The target is a DUF2384 domain-containing protein from Alcaligenaceae: MTESQRVSSIKAGLQTIWADAIKNAFEVSSPNMLVLMNLSSSTLERRRKSAQPLDLVASERLDRIASVALMAEGVFEDQEAAARWMSSSNVALGGDAPVMLCETELGARQVRRVLNALEWGGVV
The starting binder, which serves as the first reference: QKAEKRLKEARYTFKKSLFLAKNAIKAVKKEVDDEEEKEEKLEMIEEFVELAKEIFEEVEEEVEKEQ

Here is the predicted structure of the unmutated complex.
Amino acid sequence: MTESQRVSSIKAGLQTIWADAIKNAFEVSSPNMLVLMNLSSSTLERRRKSAQPLDLVASERLDRIASVALMAEGVFEDQEAAARWMSSSNVALGGDAPVMLCETELGARQVRRVLNALEWGGVV
Amino acid sequence: QKAEKRLKEARYTFKKSLFLAKNAIKAVKKEVDDEEEKEEKLEMIEEFVELAKEIFEEVEEEVEKEQ
Repeated sequence: MTESQRVSSIKAGLQTIWADAIKNAFEVSSPNMLVLMNLSSSTLERRRKSAQPLDLVASERLDRIASVALMAEGVFEDQEAAARWMSSSNVALGGDAPVMLCETELGARQVRRVLNALEWGGVV
Repeated sequence: QKAEKRLKEARYTFKKSLFLAKNAIKAVKKEVDDEEEKEEKLEMIEEFVELAKEIFEEVEEEVEKEQ
């Protein structure tokens, strides 16, 4: 088994744990977590019990959230401040929390735009 | 140029792996009550981190050889 195949196998067995990590880090409600995972409650529970991987959509959303969170950590230079910003309703984003906007690529682009504005001007 | 881009992408991928691992460890310690289950999940996360590190280090070595 190649190292790439080993990583893929391990990553697949950990995907529900990655979802739990995101939920914990950004205090995402259970209903909102189902939105991010693009799953019903019963399907997610079934996947958790059998350690089955999440689908491509959920995997992309988890990766997108991690990517935006790292950018925020770079902007705020404080992990806790970045996590609080990611989880808090934001008027500049129409009242949505940045973590939930990462459900779509378009939403994530809006979040990155605000982060860029904060880094460049400090006034957003 | 291509080597610098490949190294930058590999480092970013490793940073994402560490972010996920750090937060997964916190979630497991907070949410899992069964000690055997907790140990198994923490060991899986640690193995993932070690593999991600090995992959990144392989890219570093490849880039060094090209320069």
All structures here are modelled, and every effect on binding comes from a computed judgement of the interface, not from an experiment.

What happens with K41L/F48Y, two changes on the binder's second helix? In the reference, Lys41 rests on the target's Ile17, while Phe48 sits among the target's Ile10, Lys11, Leu14 and Trp18. Predicted binding is essentially unchanged, so the reference stays. Leu41 only grazes Leu14 and Ile17, and Tyr48 keeps Ile10 and Trp18, adds Val7 and loses Lys11 and Leu14. The contacts seem to be reshuffled rather than increased.

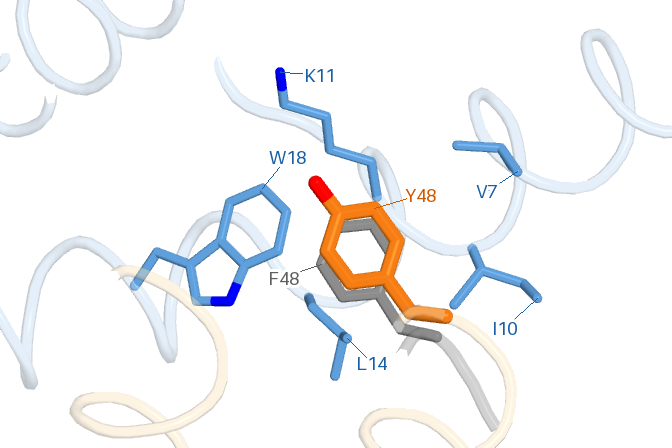
F48Y, with the old side chain in gray, the new one in orange and the target's Val7, Ile10, Lys11, Leu14 and Trp18 in blue. The close-ups each come from a single predicted structure, whose polar contacts are dashed; some don't hold up in repeat predictions, and the text doesn't count them.

On the first helix, what does K16I/K22R do? Lys16 forms a salt bridge with the target's Asp63 and lies against Ser67 and Leu70; Lys22 hydrogen-bonds to the target's Gln79. By the model, this candidate is about as likely to bind as the reference, which is kept. Ile16 now touches only Ser67, while Arg22 keeps Gln79 and adds a salt bridge with the target's Glu73. One ionic pair is lost and another gained, which may explain the balance.

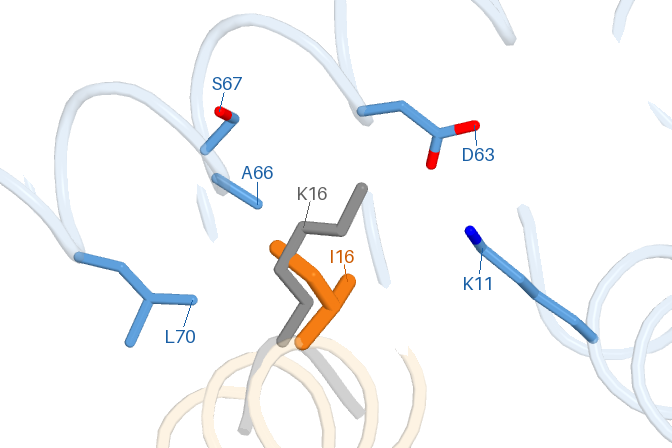
K16I beside the target's Lys11, Asp63, Ala66, Ser67 and Leu70.

Can the binder's first helix spare a methyl group at A21G? Ala21 makes only slight contact with the target's Trp18. Computed binding neither rises nor falls appreciably, and the reference is unchanged. Gly21 touches Trp18 just as lightly, which fits the small effect of so small a change.

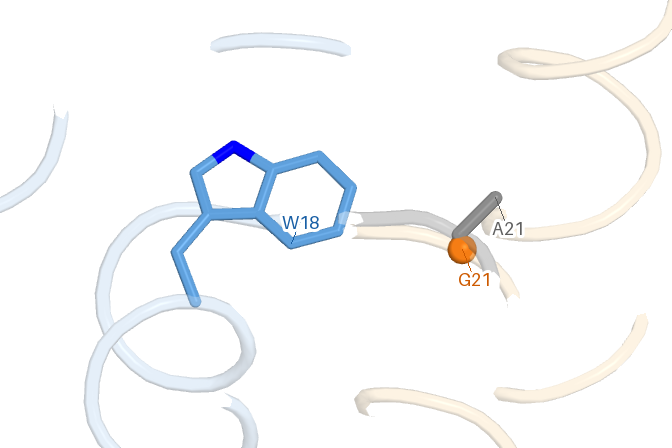
A21G beside the target's Trp18.

Now consider A24V/K30L/L51Q. Ala24, on the first helix, rests on the target's Trp18; Lys30, near that helix's end, brushes Asn24; Leu51, on the second helix, covers Arg6, Val7 and Ile10. What follows? Predicted binding is weaker, and the reference stays. The model finds no dependable placement for this candidate, so there are no new contacts to read. Polar Gln51 may suit the greasy Val7 and Ile10 poorly, but the three changes cannot be separated.

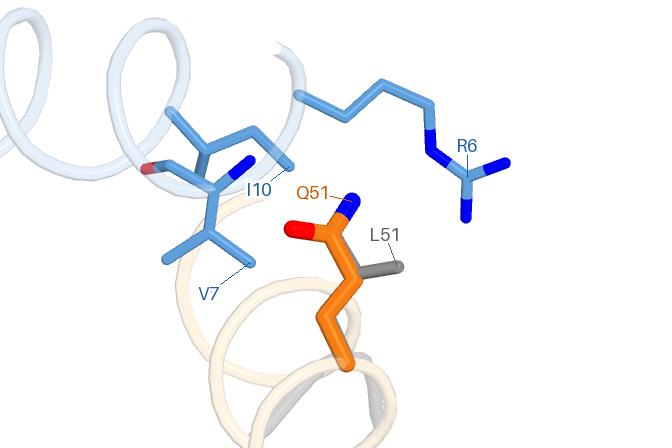
L51Q laid onto the earlier design's pose, near the target's Arg6, Val7 and Ile10.

How does the complex respond to L20D/F48Y? Leu20 on the first helix presses on the target's Trp18, and Phe48 on the second reaches the same tryptophan along with Ile10, Lys11 and Leu14. The predicted effect is negative, and the change is not carried forward. The docked arrangement is too uncertain to describe. A charged Asp20 facing Trp18 is a plausible cause, though Tyr48 came with it.

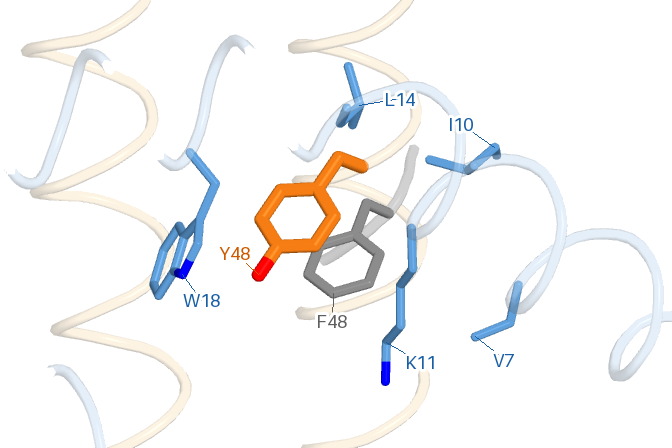
F48Y beside the target's Val7, Ile10, Lys11, Leu14 and Trp18.

And K16R/I45R? Lys16 pairs with the target's Asp63 and touches Ser67 and Leu70, while Ile45, on the second helix, lightly meets Leu14 and Ile17. This candidate is less likely to bind, by the model, so the reference holds. Its pose is not trustworthy enough to give contacts. Arg16 preserves the positive charge, so the likelier burden is a charged Arg45 near two greasy residues, though no candidate tests it alone.

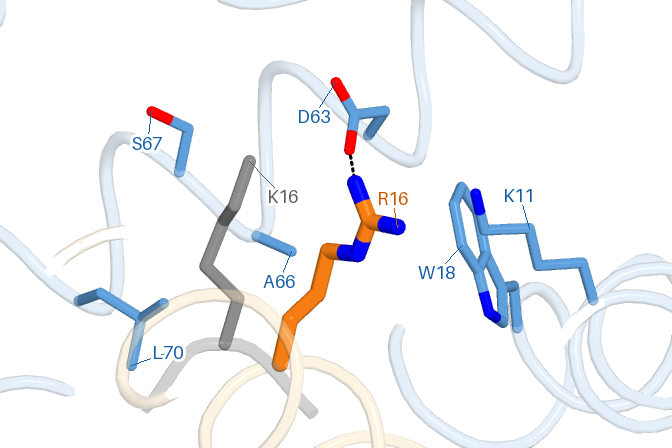
K16R beside the target's Lys11, Trp18, Asp63, Ala66, Ser67 and Leu70.

What does A27K do by itself? Ala27, on the first helix, lies against the target's Asp20. Computed binding goes down, and the reference remains. Here too the model settles on no reliable pose. Lysine's charge is opposite to that of Asp20, so attraction alone evidently does not rescue the change; the side chain's length may be the difficulty.

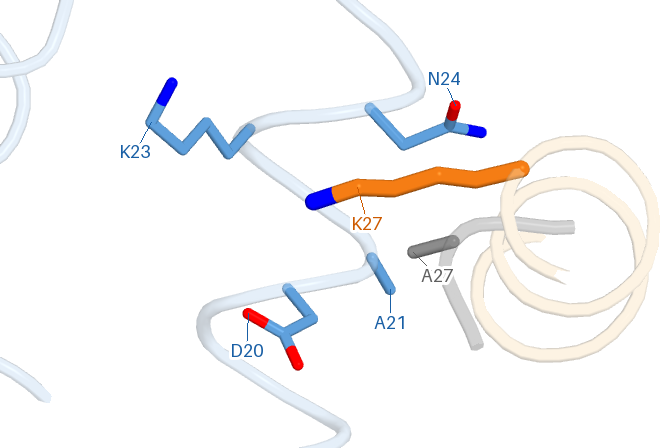
A27K beside the target's Asp20, Ala21, Lys23 and Asn24.

At the neighboring Trp18 contact, what does L20F do? Leu20 touches that one target residue. Predicted binding is stronger, and because this is the only change, the gain belongs to it. Phe20 keeps Trp18 and also reaches the target's Ile22, Leu62 and Ala66, probably because the larger aromatic ring covers more greasy surface. This candidate becomes the reference.

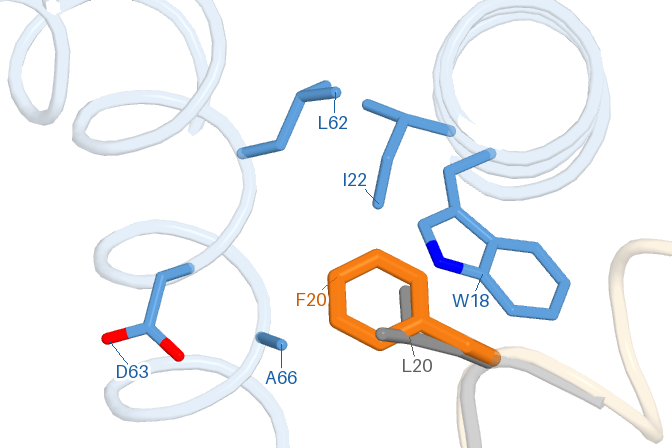
L20F beside the target's Trp18, Ile22, Leu62, Asp63 and Ala66.

What if three first-helix positions change together, as Y12F/K16E/F20T? Tyr12 touches the target's Ser67, Lys16 pairs with Asp63 and touches Leu70, and Phe20 spans Trp18, Ile22, Leu62 and Ala66. The model expects far weaker binding, and the reference stands. No firm interface emerges. Glu16 would put a negative charge near the negative Asp63, one likely problem among three inseparable changes.

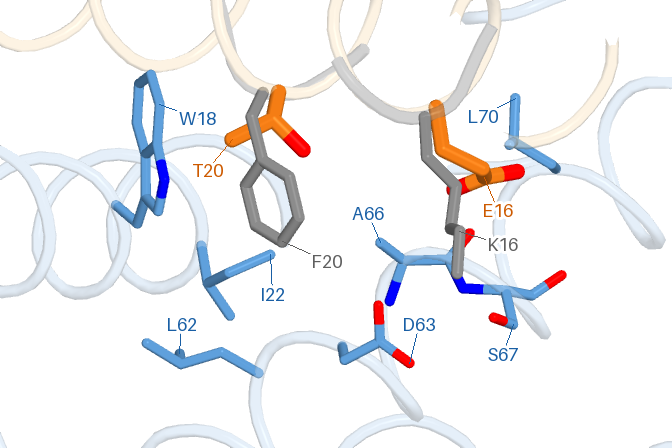
F20T and K16E laid onto the earlier design's pose, near the target's Trp18, Ile22, Leu62, Asp63, Ala66, Ser67 and Leu70.

Does Y12M/F19H/K41S suit the site? Tyr12 meets the target's Ser67, Phe19 fills a patch of Ile22, Phe26, Ala66, Ala69 and Leu70, and Lys41 rests on Ile17. The predicted effect is strongly negative, so nothing is carried forward. The binder is placed differently: Met12 and His19 have no lasting contact with the target, and Ser41 merely skims Gln110 and Val114. Replacing Phe19 with more polar histidine may weaken its hold on the greasy patch, but the changes came as a set.

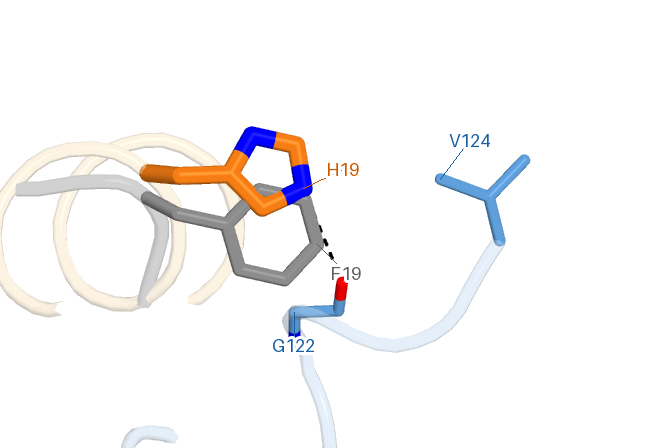
F19H near the target's Gly122 and Val124, with the old binder laid onto the new pose.

Next comes K15E/K16I/F19W. Lys15 touches the target's Leu70, Lys16 pairs with Asp63 and also touches Leu70, and Phe19 covers Ile22, Phe26, Ala66, Ala69 and Leu70. Which way does the balance move? Computed binding goes up, and this candidate becomes the reference. Trp19 keeps every Phe19 contact and adds a hydrogen bond to the target's Glu73; Ile16 gives up the salt bridge but touches Ala66, Ser67 and Leu70; Glu15 only grazes Leu70. Tryptophan's mix of greasy surface and hydrogen bonding may help, although the shares of the three are unknown.

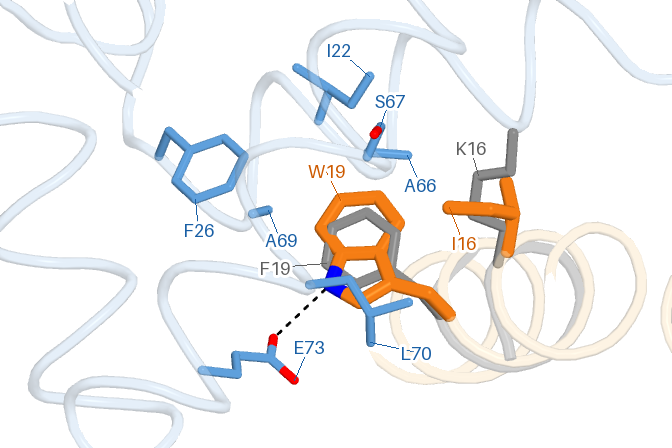
F19W and K16I beside the target's Ile22, Phe26, Ala66, Ser67, Ala69, Leu70 and Glu73.

With those changes in place, how does Y12L/A21G/A27V fare? Tyr12 hydrogen-bonds to the target's Ser67, Ala21 just reaches Trp18, and Ala27 touches Asn24. Stronger binding is predicted, and the reference moves to this candidate. Val27 touches both Asp20 and Asn24, Leu12 lightly meets Ser67 and Leu70, and Gly21 is as slight a contact as before. Elsewhere, the binder's Glu47 gains a salt bridge with the target's Arg6. Valine's modest extra size may fill space at position 27, but the gain belongs to the group.

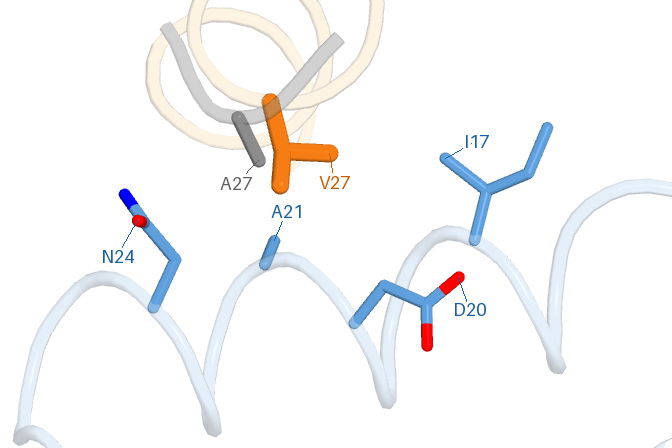
A27V beside the target's Ile17, Asp20, Ala21 and Asn24.

What does A24P/K30E/L51D bring? Ala24 sits on the target's Trp18, Lys30 hydrogen-bonds to Asn24, and Leu51 touches Val7. By the model, this candidate is much less likely to bind, and it is set aside. Its contacts cannot be read with confidence. Proline tends to disrupt a helix, a likely source of harm here, though the other two changes may contribute.

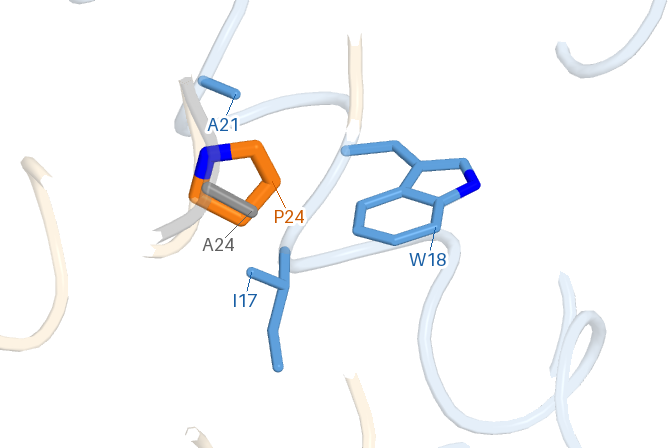
A24P laid onto the earlier design's pose, near the target's Ile17, Trp18 and Ala21.

On the second helix, does the shape of a greasy side chain matter in M44L/I55L? Met44 rests on the target's Gly13 and Leu14; Ile55 rests on Val7. The predicted effect is positive, and this candidate is the new reference. Leu55 keeps Val7 and adds Glu3 and Ser4, while Leu44 touches Ile10 and Leu14 only lightly. The broader reach at 55 may matter more, but neither change was tried alone.

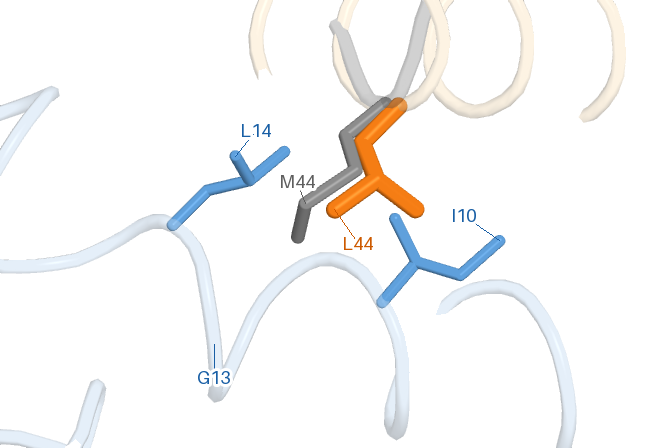
M44L beside the target's Ile10, Gly13 and Leu14.

How does tyrosine at 48 behave against this newer reference, in Q1N/F48Y? Gln1, in the loop at the start of the chain, has no lasting target contact; Phe48 covers the target's Val7, Ile10, Lys11, Leu14 and Trp18. Predicted binding is much weaker, and the reference stays. Asn1 also touches nothing steadily, while Tyr48 loses Val7 and Lys11, and the binder's Glu47 loses its salt bridge with Arg6. The added hydroxyl may fit this greasy pocket less well.

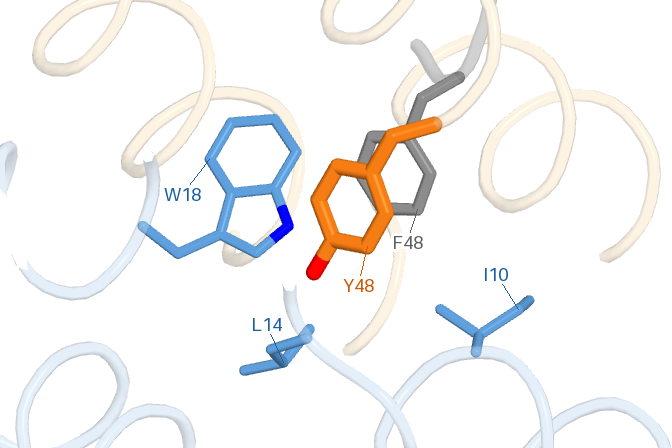
F48Y beside the target's Ile10, Leu14 and Trp18, with the old binder laid onto the new pose.

What about E47R/F48L/E58K, all on the second helix? Glu47 pairs with the target's Arg6 and touches Ile10, Phe48 fills the pocket just described, and Glu58 lies near Glu3, a like charge. Computed binding falls sharply, and the candidate is dropped. Lys58 does form a salt bridge with Glu3, and Leu48 touches the same residues as Phe48, but Arg47 keeps only Ile10. Placing a positive charge near Arg6 is one probable cost; the contacts do not divide the blame.

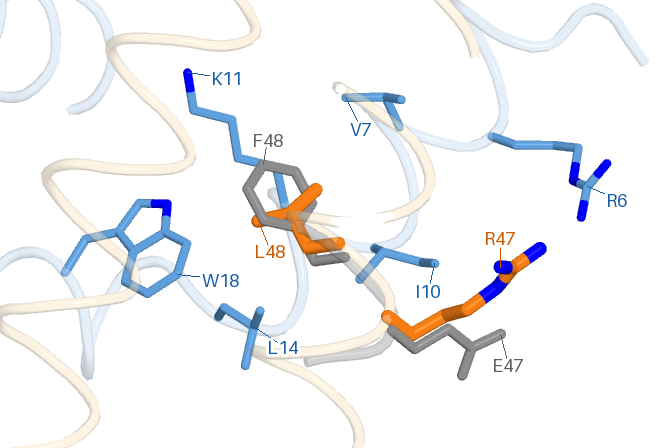
F48L and E47R beside the target's Arg6, Val7, Ile10, Lys11, Leu14 and Trp18.

Would positive charges help in F20K/E54K? Phe20 touches the target's Trp18, Ile22, Leu62, Asp63 and Ala66, while Glu54, on the second helix, lies near the like-charged Glu3. The model puts this candidate far below the reference, which is kept. Lys20 gains a salt bridge with Asp63 and holds Trp18 but loses Ile22, Leu62 and Ala66; Lys54 has no steady contact. The new ionic pair probably does not repay the lost greasy contact at 20.

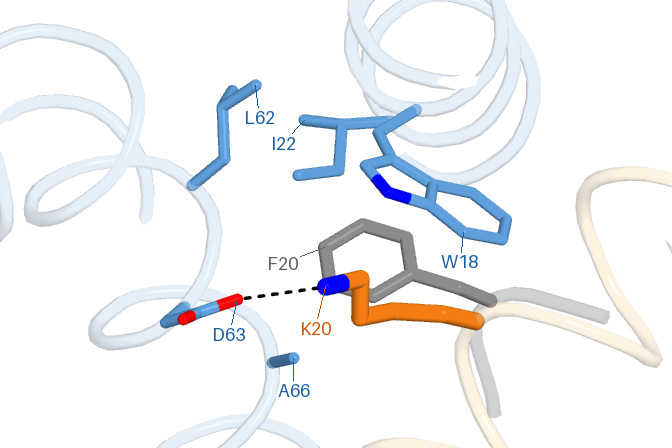
F20K beside the target's Trp18, Ile22, Leu62, Asp63 and Ala66.

The best design overall is the one reached with M44L/I55L, and its predicted binding is far stronger than the starting binder's: QKAEKRLKEARLTFEISLWFGKNAIKVVKKEVDDEEEKEEKLELIEEFVELAKELFEEVEEEVEKEQ

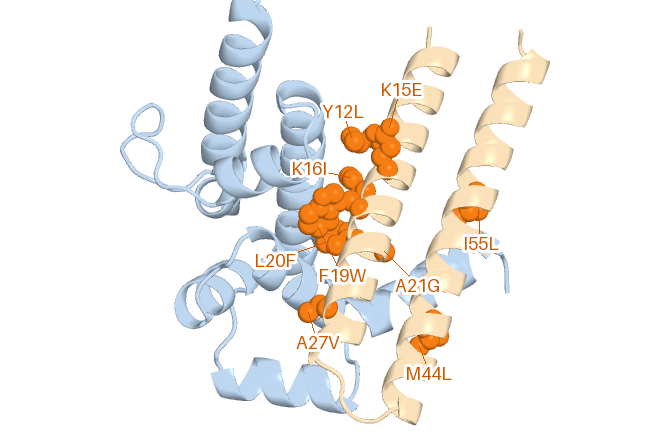
The whole final complex, with the target in pale blue, the binder in pale orange and the side chains that differ from the start as orange spheres.

What, then, does this target want from a binder? The predictions favor two helices with broad, greasy faces. On the first, position 20 has the clearest lesson: phenylalanine beats leucine by itself, while aspartate, threonine and lysine all appear in losing candidates. Tryptophan at 19 and isoleucine at 16 belong to a winning set, though isoleucine at 16 made no clear difference in an earlier pairing. Position 27 accepts valine within a winning set but not lysine, which loses by itself. Alanine is the safest choice at 24, since valine and proline appear only in losing sets. Glycine at 21 is roughly neutral alone.

On the second helix, phenylalanine suits 48 best so far: tyrosine ranges from neutral to much worse in company, and leucine appears in one losing set. Leucine is favored at 51, where polar or acidic replacements accompany losses, and leucines at 44 and 55 arrived together in a gain. Glutamate at 47 can pair with the target's Arg6. The glutamates at 54 and 58 still lie near Glu3, but lysines there were tried only alongside other changes, so their own effect remains open. Above all, avoid trading greasy contact for charge: a new salt bridge did not rescue the candidates that did so at 20 or altered the 47–48 region.